Side-chain replacements in a nanobody designed against archaeal SepF

The target is the archaeal cell division protein SepF: MGLFDKILGKSEETDVPDLEDLMQAEGDVVSPPADFYVKRVDLRNEGDGELALKELGSKNIIILNVMPLSKQPNRLKTIISKMKSHAGKINGDIALLSNDLIILTPANVKIVKSKPKAKPGATIIS

The starting design is a nanobody of 119 residues: QVKLQESGGGLVQPGESLTLSCAVSVRDPLIYRMGWYRQAPGKQREMVASINILDSTNYLDSVKGRFTVSRDNTKNTVKLQMNSLKPEDTAIYYCNAGVIIDGRSRSYWGQGTQVTVSS

Computed backbone of the complex, before any changes:
Amino acid sequence: MGLFDKILGKSEETDVPDLEDLMQAEGDVVSPPADFYVKRVDLRNEGDGELALKELGSKNIIILNVMPLSKQPNRLKTIISKMKSHAGKINGDIALLSNDLIILTPANVKIVKSKPKAKPGATIIS
Amino acid sequence: QVKLQESGGGLVQPGESLTLSCAVSVRDPLIYRMGWYRQAPGKQREMVASINILDSTNYLDSVKGRFTVSRDNTKNTVKLQMNSLKPEDTAIYYCNAGVIIDGRSRSYWGQGTQVTVSS
Repeated sequence: MGLFDKILGKSEETDVPDLEDLMQAEGDVVSPPADFYVKRVDLRNEGDGELALKELGSKNIIILNVMPLSKQPNRLKTIISKMKSHAGKINGDIALLSNDLIILTPANVKIVKSKPKAKPGATIIS
Repeated sequence: QVKLQESGGGLVQPGESLTLSCAVSVRDPLIYRMGWYRQAPGKQREMVASINILDSTNYLDSVKGRFTVSRDNTKNTVKLQMNSLKPEDTAIYYCNAGVIIDGRSRSYWGQGTQVTVSS
């Protein structure tokens, strides 16, 4: 056996990770089949904000939980401003669902924000 | 303790303008909503204008086009610009803030400021 076996390393030809190992390393969560998803993102930092914007590019609806940044309001306001700007650029939408949840919608999906005379609590109000 | 301080009320003639201001005195607040309510004698308190953390605004129908709510992005302050004031706008105006502190949502009120428009 020459230098060739040593350099190439025999383990590379016999040690190919399969999909099952990769899925276990990433966790076992698999999205069910659907055209579009509603996904929750816990907003801990700017990276989570970028993840949410990437999901809008995949035509998904995002529910942002802002509670992780509740003690850093200026940081949160900066991230929200970026998300609002992005939603406008893609012709999506953004609204406050509750005190700590924000909904972001992808392109051409609008949030109905009317204030009808319906019973209290029946309408999303921003 | 969260405290709200209103200013800018007073007596004016019909058609004149006033600017109300409200500052929230709190450390590290997440203020998800600030707004103005008013209460005239013998009437229930009603929402006049609000602005949330997304800068989305809502107005009482009778003040649309005359009143403008705004927030200072760097301060915990909300303002209400009131133009073309009418005698029907006479009321005590209250600042309200929705705040998240220690994972809890709480609502706080100011003491109110009187706005009087001469009839």

The site on SepF combines helical residues (L76, K77, I80, K84), strand residues (I94, A95, L96, I102) and loops that include M67, S70, N99 and the C-terminal tail. It offers hydrophobic side chains alongside polar groups and lysines. Residues are numbered sequentially along each chain, without an antibody numbering scheme.

All structures and binding effects described here are computed, and none is measured. Each trial makes replacements in the working design, the best nanobody so far, and is compared with it.

Trial 1. I53E + G103L alters I53 in CDR2, which rests against target I80, and G103 in CDR3, which grazes target M67. The pair is predicted to weaken binding greatly. No reliable binding arrangement emerges. A carboxylate probably suits the nonpolar neighborhood of I80 poorly, but losing a flexible glycine could also disturb CDR3, and the two effects cannot be separated.

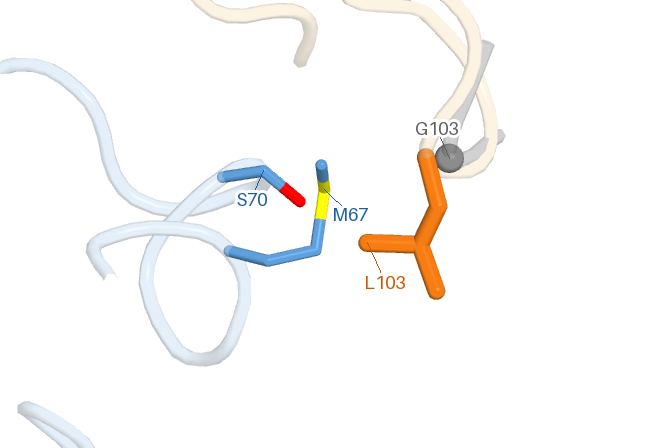
G103L near target M67 and S70, with the variant laid onto the earlier design's pose; in close-ups the old side chain is gray, the new one orange and the target blue. The close-ups each come from a single predicted structure, whose polar contacts are dashed; the text follows the consensus of the predictions, so the two can differ.

Trial 2. Y32K replaces a CDR1 tyrosine that both lies against target N99 and forms a hydrogen bond with it. The variant is far inferior by the score, and the model cannot place it with confidence. Lysine can donate hydrogen bonds, but its flexible, charged chain is probably a poor substitute for a flat ring with a precisely held hydroxyl.

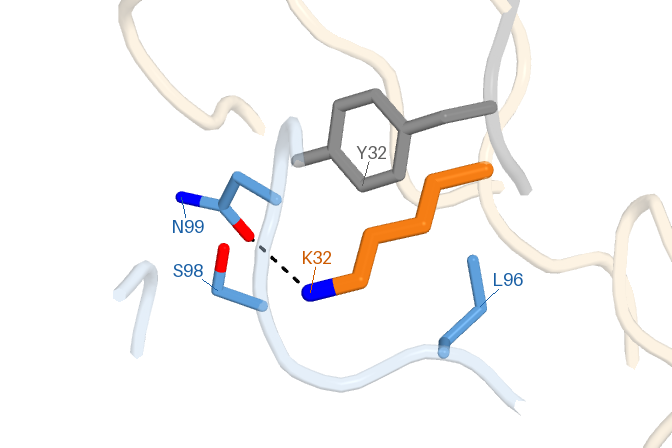
Y32K beside target L96, S98 and N99.

Trial 3. Y59E changes a CDR2 residue that has no lasting contact with SepF. Predicted binding is essentially unchanged. The glutamate also stays clear of the target, although the nanobody shifts its position. The replacement is not kept.

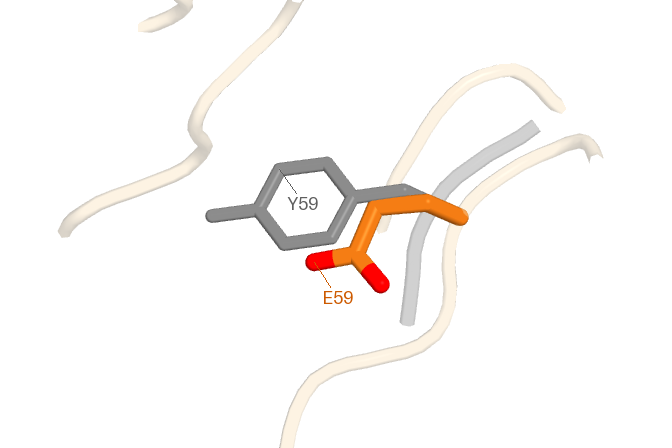
Y59E, with no target residue close enough to be drawn.

Trial 4. I53M + S107D changes the isoleucine on target I80 and a CDR3 serine with no stable target contact. This combination is expected to enhance affinity, and it becomes the working design. M53 keeps I80 and also reaches target I102, while nanobody D55 gains a salt bridge to target K84. D107 makes no steady contact. The longer, unbranched methionine may fit the hydrophobic patch more closely, though neither replacement is tested alone.

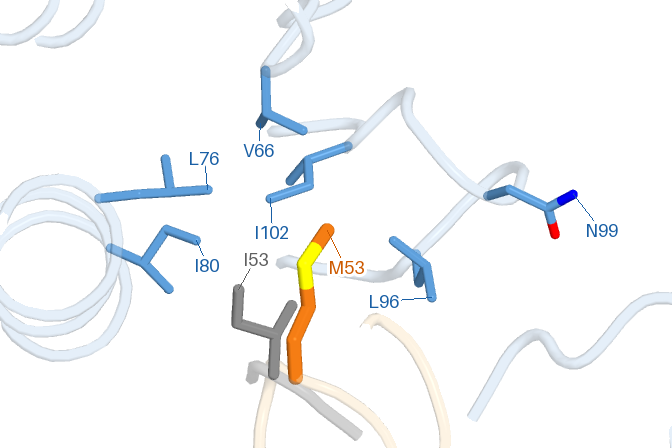
I53M among target V66, L76, I80, L96 and I102.

Trial 5. D55S replaces the CDR2 aspartate paired with target K84. The change is predicted to diminish binding. Serine only brushes the lysine, and nanobody N58 loses its contact with target P116. A short, neutral side chain cannot form the salt bridge, which is the likely cost.

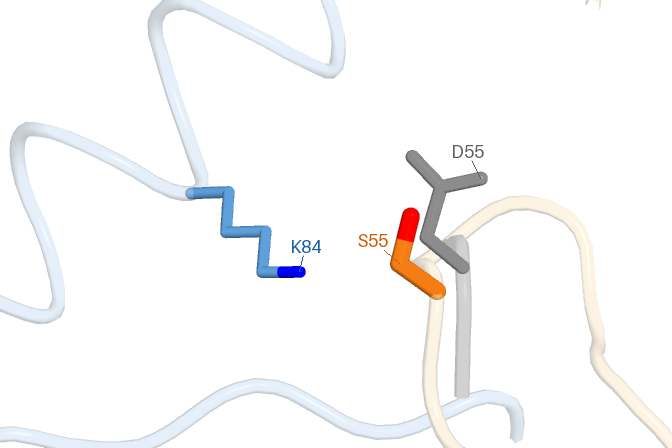
D55S beside target K84.

Trial 6. D28T + L54K alters D28 in CDR1, which lightly touches target S70, K71 and P73, and L54 in CDR2. The leucine nestles among target I80, I94, A95, L96 and I102, with a backbone hydrogen bond to K84. A large reduction in affinity is expected, and no dependable model of the complex results. Burying a lysine in a hydrophobic pocket beside K84 is the likelier cause, although D28T may contribute.

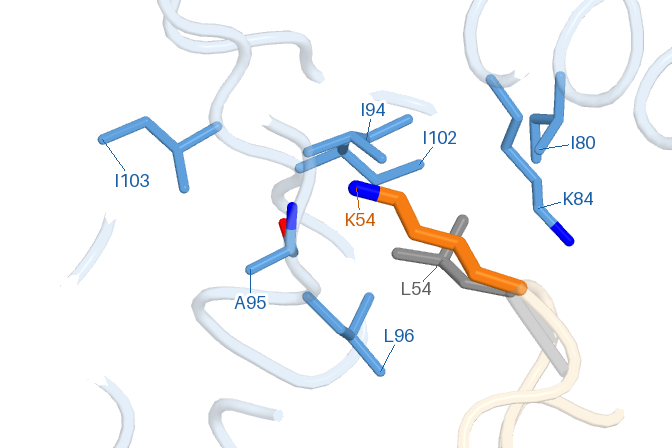
L54K among target I80, K84, I94, L96 and I102, with the variant laid onto the earlier design's pose.

Trial 7. N58S shortens a CDR2 residue that leans on target P116. By the score, the variant is level with the working design and is not adopted. Serine preserves the proline contact, suggesting that either small polar side chain serves here.

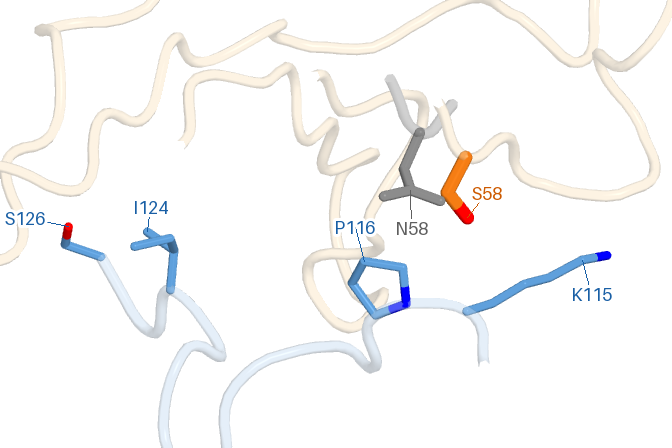
N58S near target K115, P116, I124 and S126.

Trial 8. S50N enlarges a CDR2 serine that does not consistently touch SepF. Expected affinity stays about the same, and S50 is retained. Asparagine finds no regular partner either, so its amide apparently fits without adding anything.

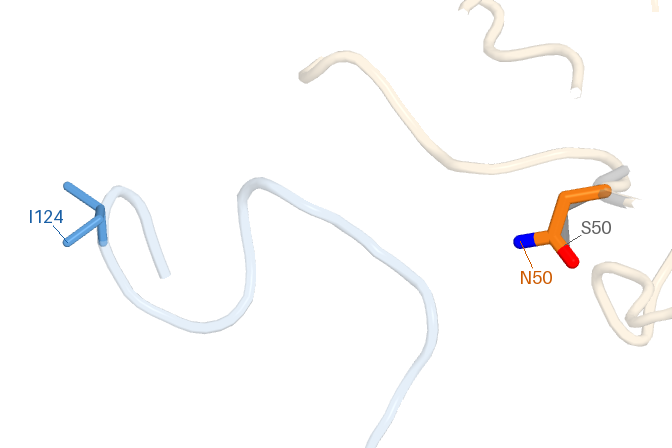
S50N near target I124.

Trial 9. I100Y replaces a CDR3 isoleucine that sits against target M67, N99 and D100. It is predicted to weaken binding sharply. Tyrosine holds on to M67 but loses the other two contacts. The long, rigid ring probably cannot settle between the target loops as the compact, branched side chain does.

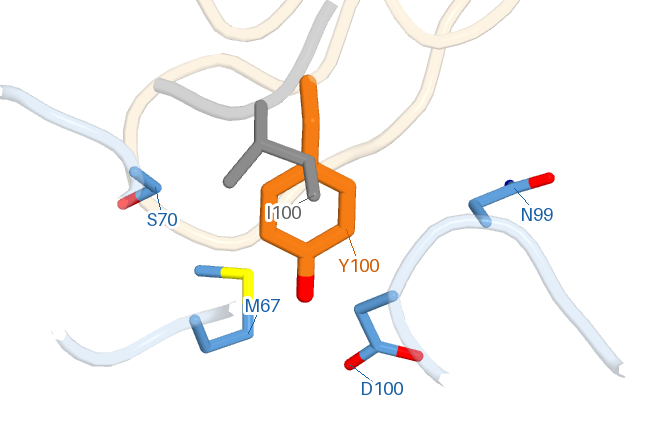
I100Y beside target M67, S70, N99 and D100.

Trial 10. N52T changes the CDR2 asparagine lying against target L96. The result is much inferior by the score. Threonine still touches L96, but the nanobody moves, and its framework residue N73 loses contact with target K77. The local contacts do not explain so large a loss; branching close to the backbone may alter the shape of CDR2.

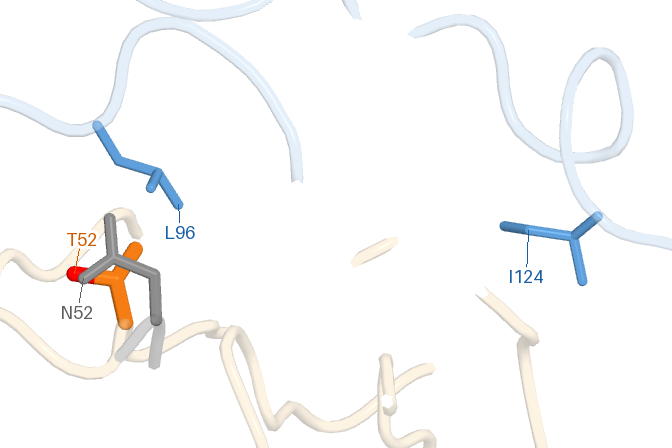
N52T near target L96 and I124.

Trial 11. L30M + R33Y alters two CDR1 residues: L30 rests on target S70 and L76, whereas R33 has no persistent target contact. Together they are expected to reduce affinity. M30 adds target V66 to its partners, and Y33 stays unengaged. Elsewhere, nanobody M53 trades target I102 for L96, and nanobody I100 loses target D100. The rearranged packing may outweigh the added contact, but responsibility cannot be assigned to either replacement.

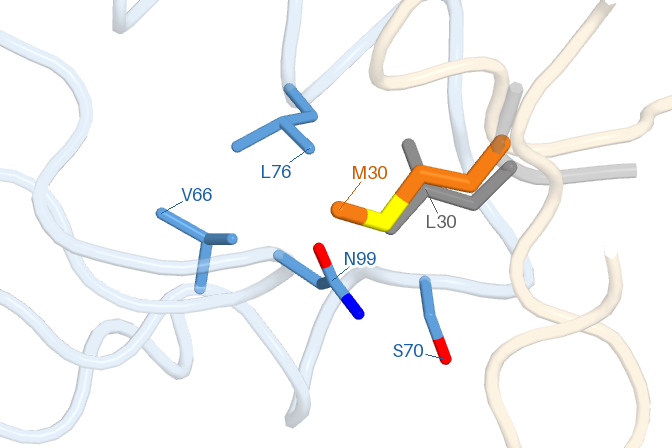
L30M among target V66, S70, L76 and N99.

Trial 12. M53F + N58M changes the methionine spanning target I80 and I102 and the asparagine on target P116. The pair is predicted to diminish binding severely, leaving no trustworthy placement on SepF. Phenylalanine may be too wide and rigid for a space that accepts isoleucine and methionine. Position 58 tolerates serine, but that does not show that it has room for methionine.

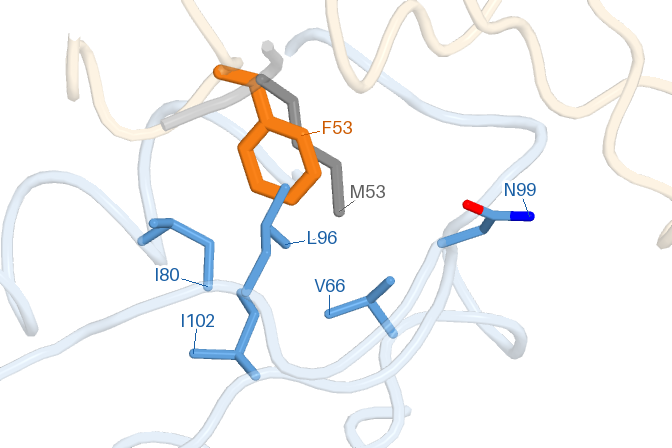
M53F among target V66, I80, L96, N99 and I102.

Trial 13. Y32L puts an aliphatic side chain in place of the tyrosine hydrogen-bonded to target N99. Affinity is expected to fall steeply. Leucine touches N99 without the hydrogen bond, and the nanobody repositions. Its R33 now hydrogen-bonds to N99 and its L30 reaches target P73, but M53 and L54 both lose target I102, and N73 loses target K77. The tyrosine therefore seems to help align the wider interface.

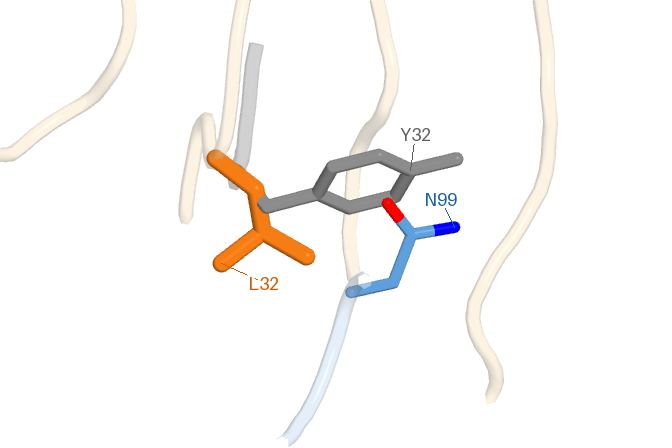
Y32L beside target N99.

Trial 14. S50A + D55N changes the unengaged serine in CDR2 and the aspartate that forms the salt bridge with target K84. This variant is inferior by the score. A50 makes no stable contact, and N55 scarcely meets the lysine. Asparagine keeps the shape of aspartate without its charge, so the result agrees with D55S in pointing to the ion pair, although an effect of S50A is not excluded.

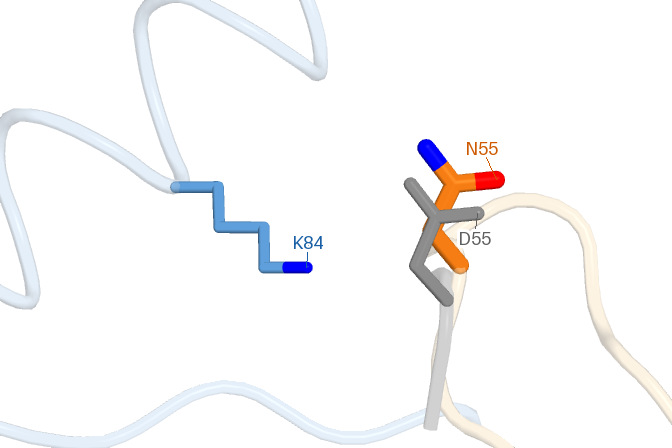
D55N beside target K84.

Trial 15. Y32R exchanges the tyrosine that lies on and hydrogen-bonds to target N99 for arginine. The replacement is predicted to weaken binding drastically, and no convincing complex is obtained. Arginine offers a planar group and hydrogen-bond donors, but with a different reach and a positive charge. Taken with lysine and leucine, it suggests that this position needs the tyrosine's combination of ring and hydroxyl.

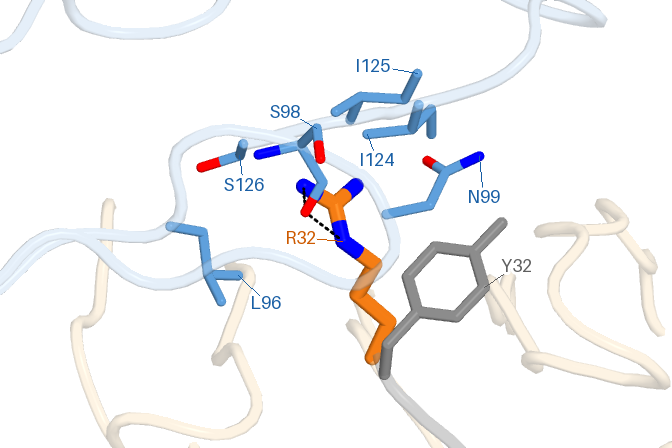
Y32R near target L96, S98, N99 and the tail residues I124 to S126.

Trial 16. S56A + S105E alters S56 in CDR2, which has no steady contact in the working design, and S105 in CDR3, which touches and hydrogen-bonds to target N99. The two are predicted to diminish binding. E105 keeps both interactions, and A56 remains free of the target, so the contacts leave the loss unexplained. Removing water from around a carboxylate could be costly, as could losing the hydroxyl at position 56.

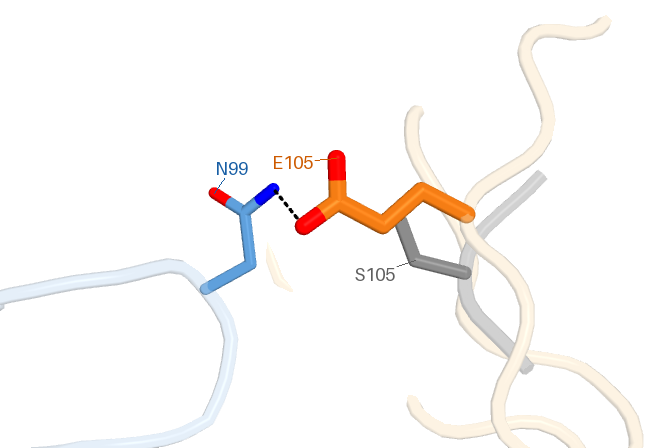
S105E beside target N99.

Trial 17. L54F enlarges the leucine seated among target I80, I94, A95, L96 and I102. By the score it is markedly inferior. Phenylalanine keeps these neighbors and presses on K84, but the backbone hydrogen bond to K84 disappears and the nanobody shifts. CDR1 gains contacts with target N74 and K77, while nanobody L30, N73 and I100 lose target S70, K77 and M67, respectively. The ring probably overfills the pocket and displaces the other loops.

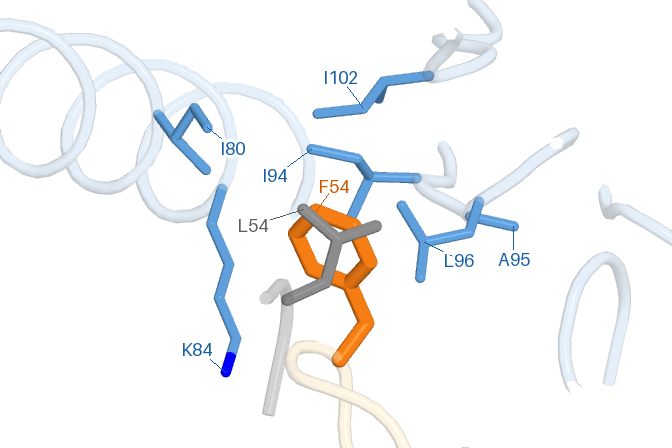
L54F among target I80, K84, I94, A95, L96 and I102.

Trial 18. P29Q replaces a CDR1 proline that just reaches target P73. It is predicted to boost binding and is carried into the working design. Glutamine itself only skims target S70 and P73. However, the backbone of neighboring L30 now hydrogen-bonds to the backbone of S70, and nanobody I100 gains S70 while giving up target D100. Removing the proline ring probably lets CDR1 adopt a shape that permits the new bond.

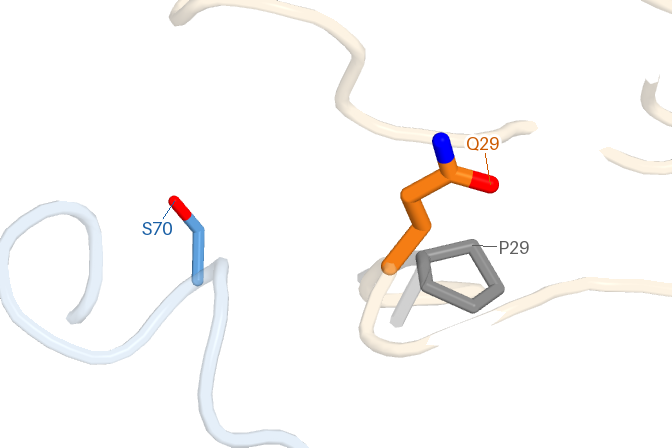
P29Q beside target S70.

The best design overall carries P29Q + I53M + S107D and is far superior to the start by the score, although confidence in its modelled interface is only moderate.

Its sequence is: QVKLQESGGGLVQPGESLTLSCAVSVRDQLIYRMGWYRQAPGKQREMVASINMLDSTNYLDSVKGRFTVSRDNTKNTVKLQMNSLKPEDTAIYYCNAGVIIDGRSRDYWGQGTQVTVSS

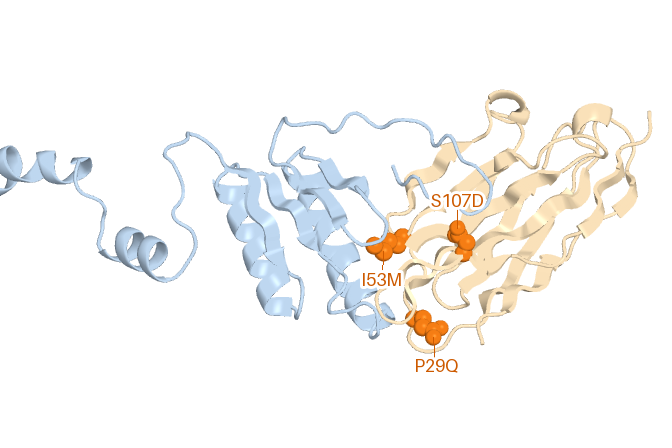
The final complex, with SepF in pale blue, the nanobody in pale orange and the side chains that differ from the start as orange spheres.

The predictions favor a nanobody whose CDR2 covers the hydrophobic patch of SepF with aliphatic side chains. Leucine at position 54 fits against target I94, A95, L96 and I102 while preserving the backbone hydrogen bond to K84. Beside it, the preferred design has a flexible methionine at 53, asparagine at 52 on target L96, and a negative charge at 55 to pair with target K84.

Around the target's N99 and S70 loops, the predictions favor tyrosine at nanobody position 32 and a compact hydrophobic residue, isoleucine, at 100. Serine at 105 supplies another hydrogen bond to N99. Leucine at 30 rests on target S70 and L76, with glutamine preferred to proline just before it. Positions 50, 58 and 59 each tolerate the single replacement tried, with no predicted gain.

The changes to avoid are aromatic rings at 54 or 100, threonine at 52, loss of the charge at 55, and lysine, arginine or leucine at 32. Charged residues at 53 or 54 and phenylalanine at 53 also look unfavorable, though that evidence comes only from paired replacements.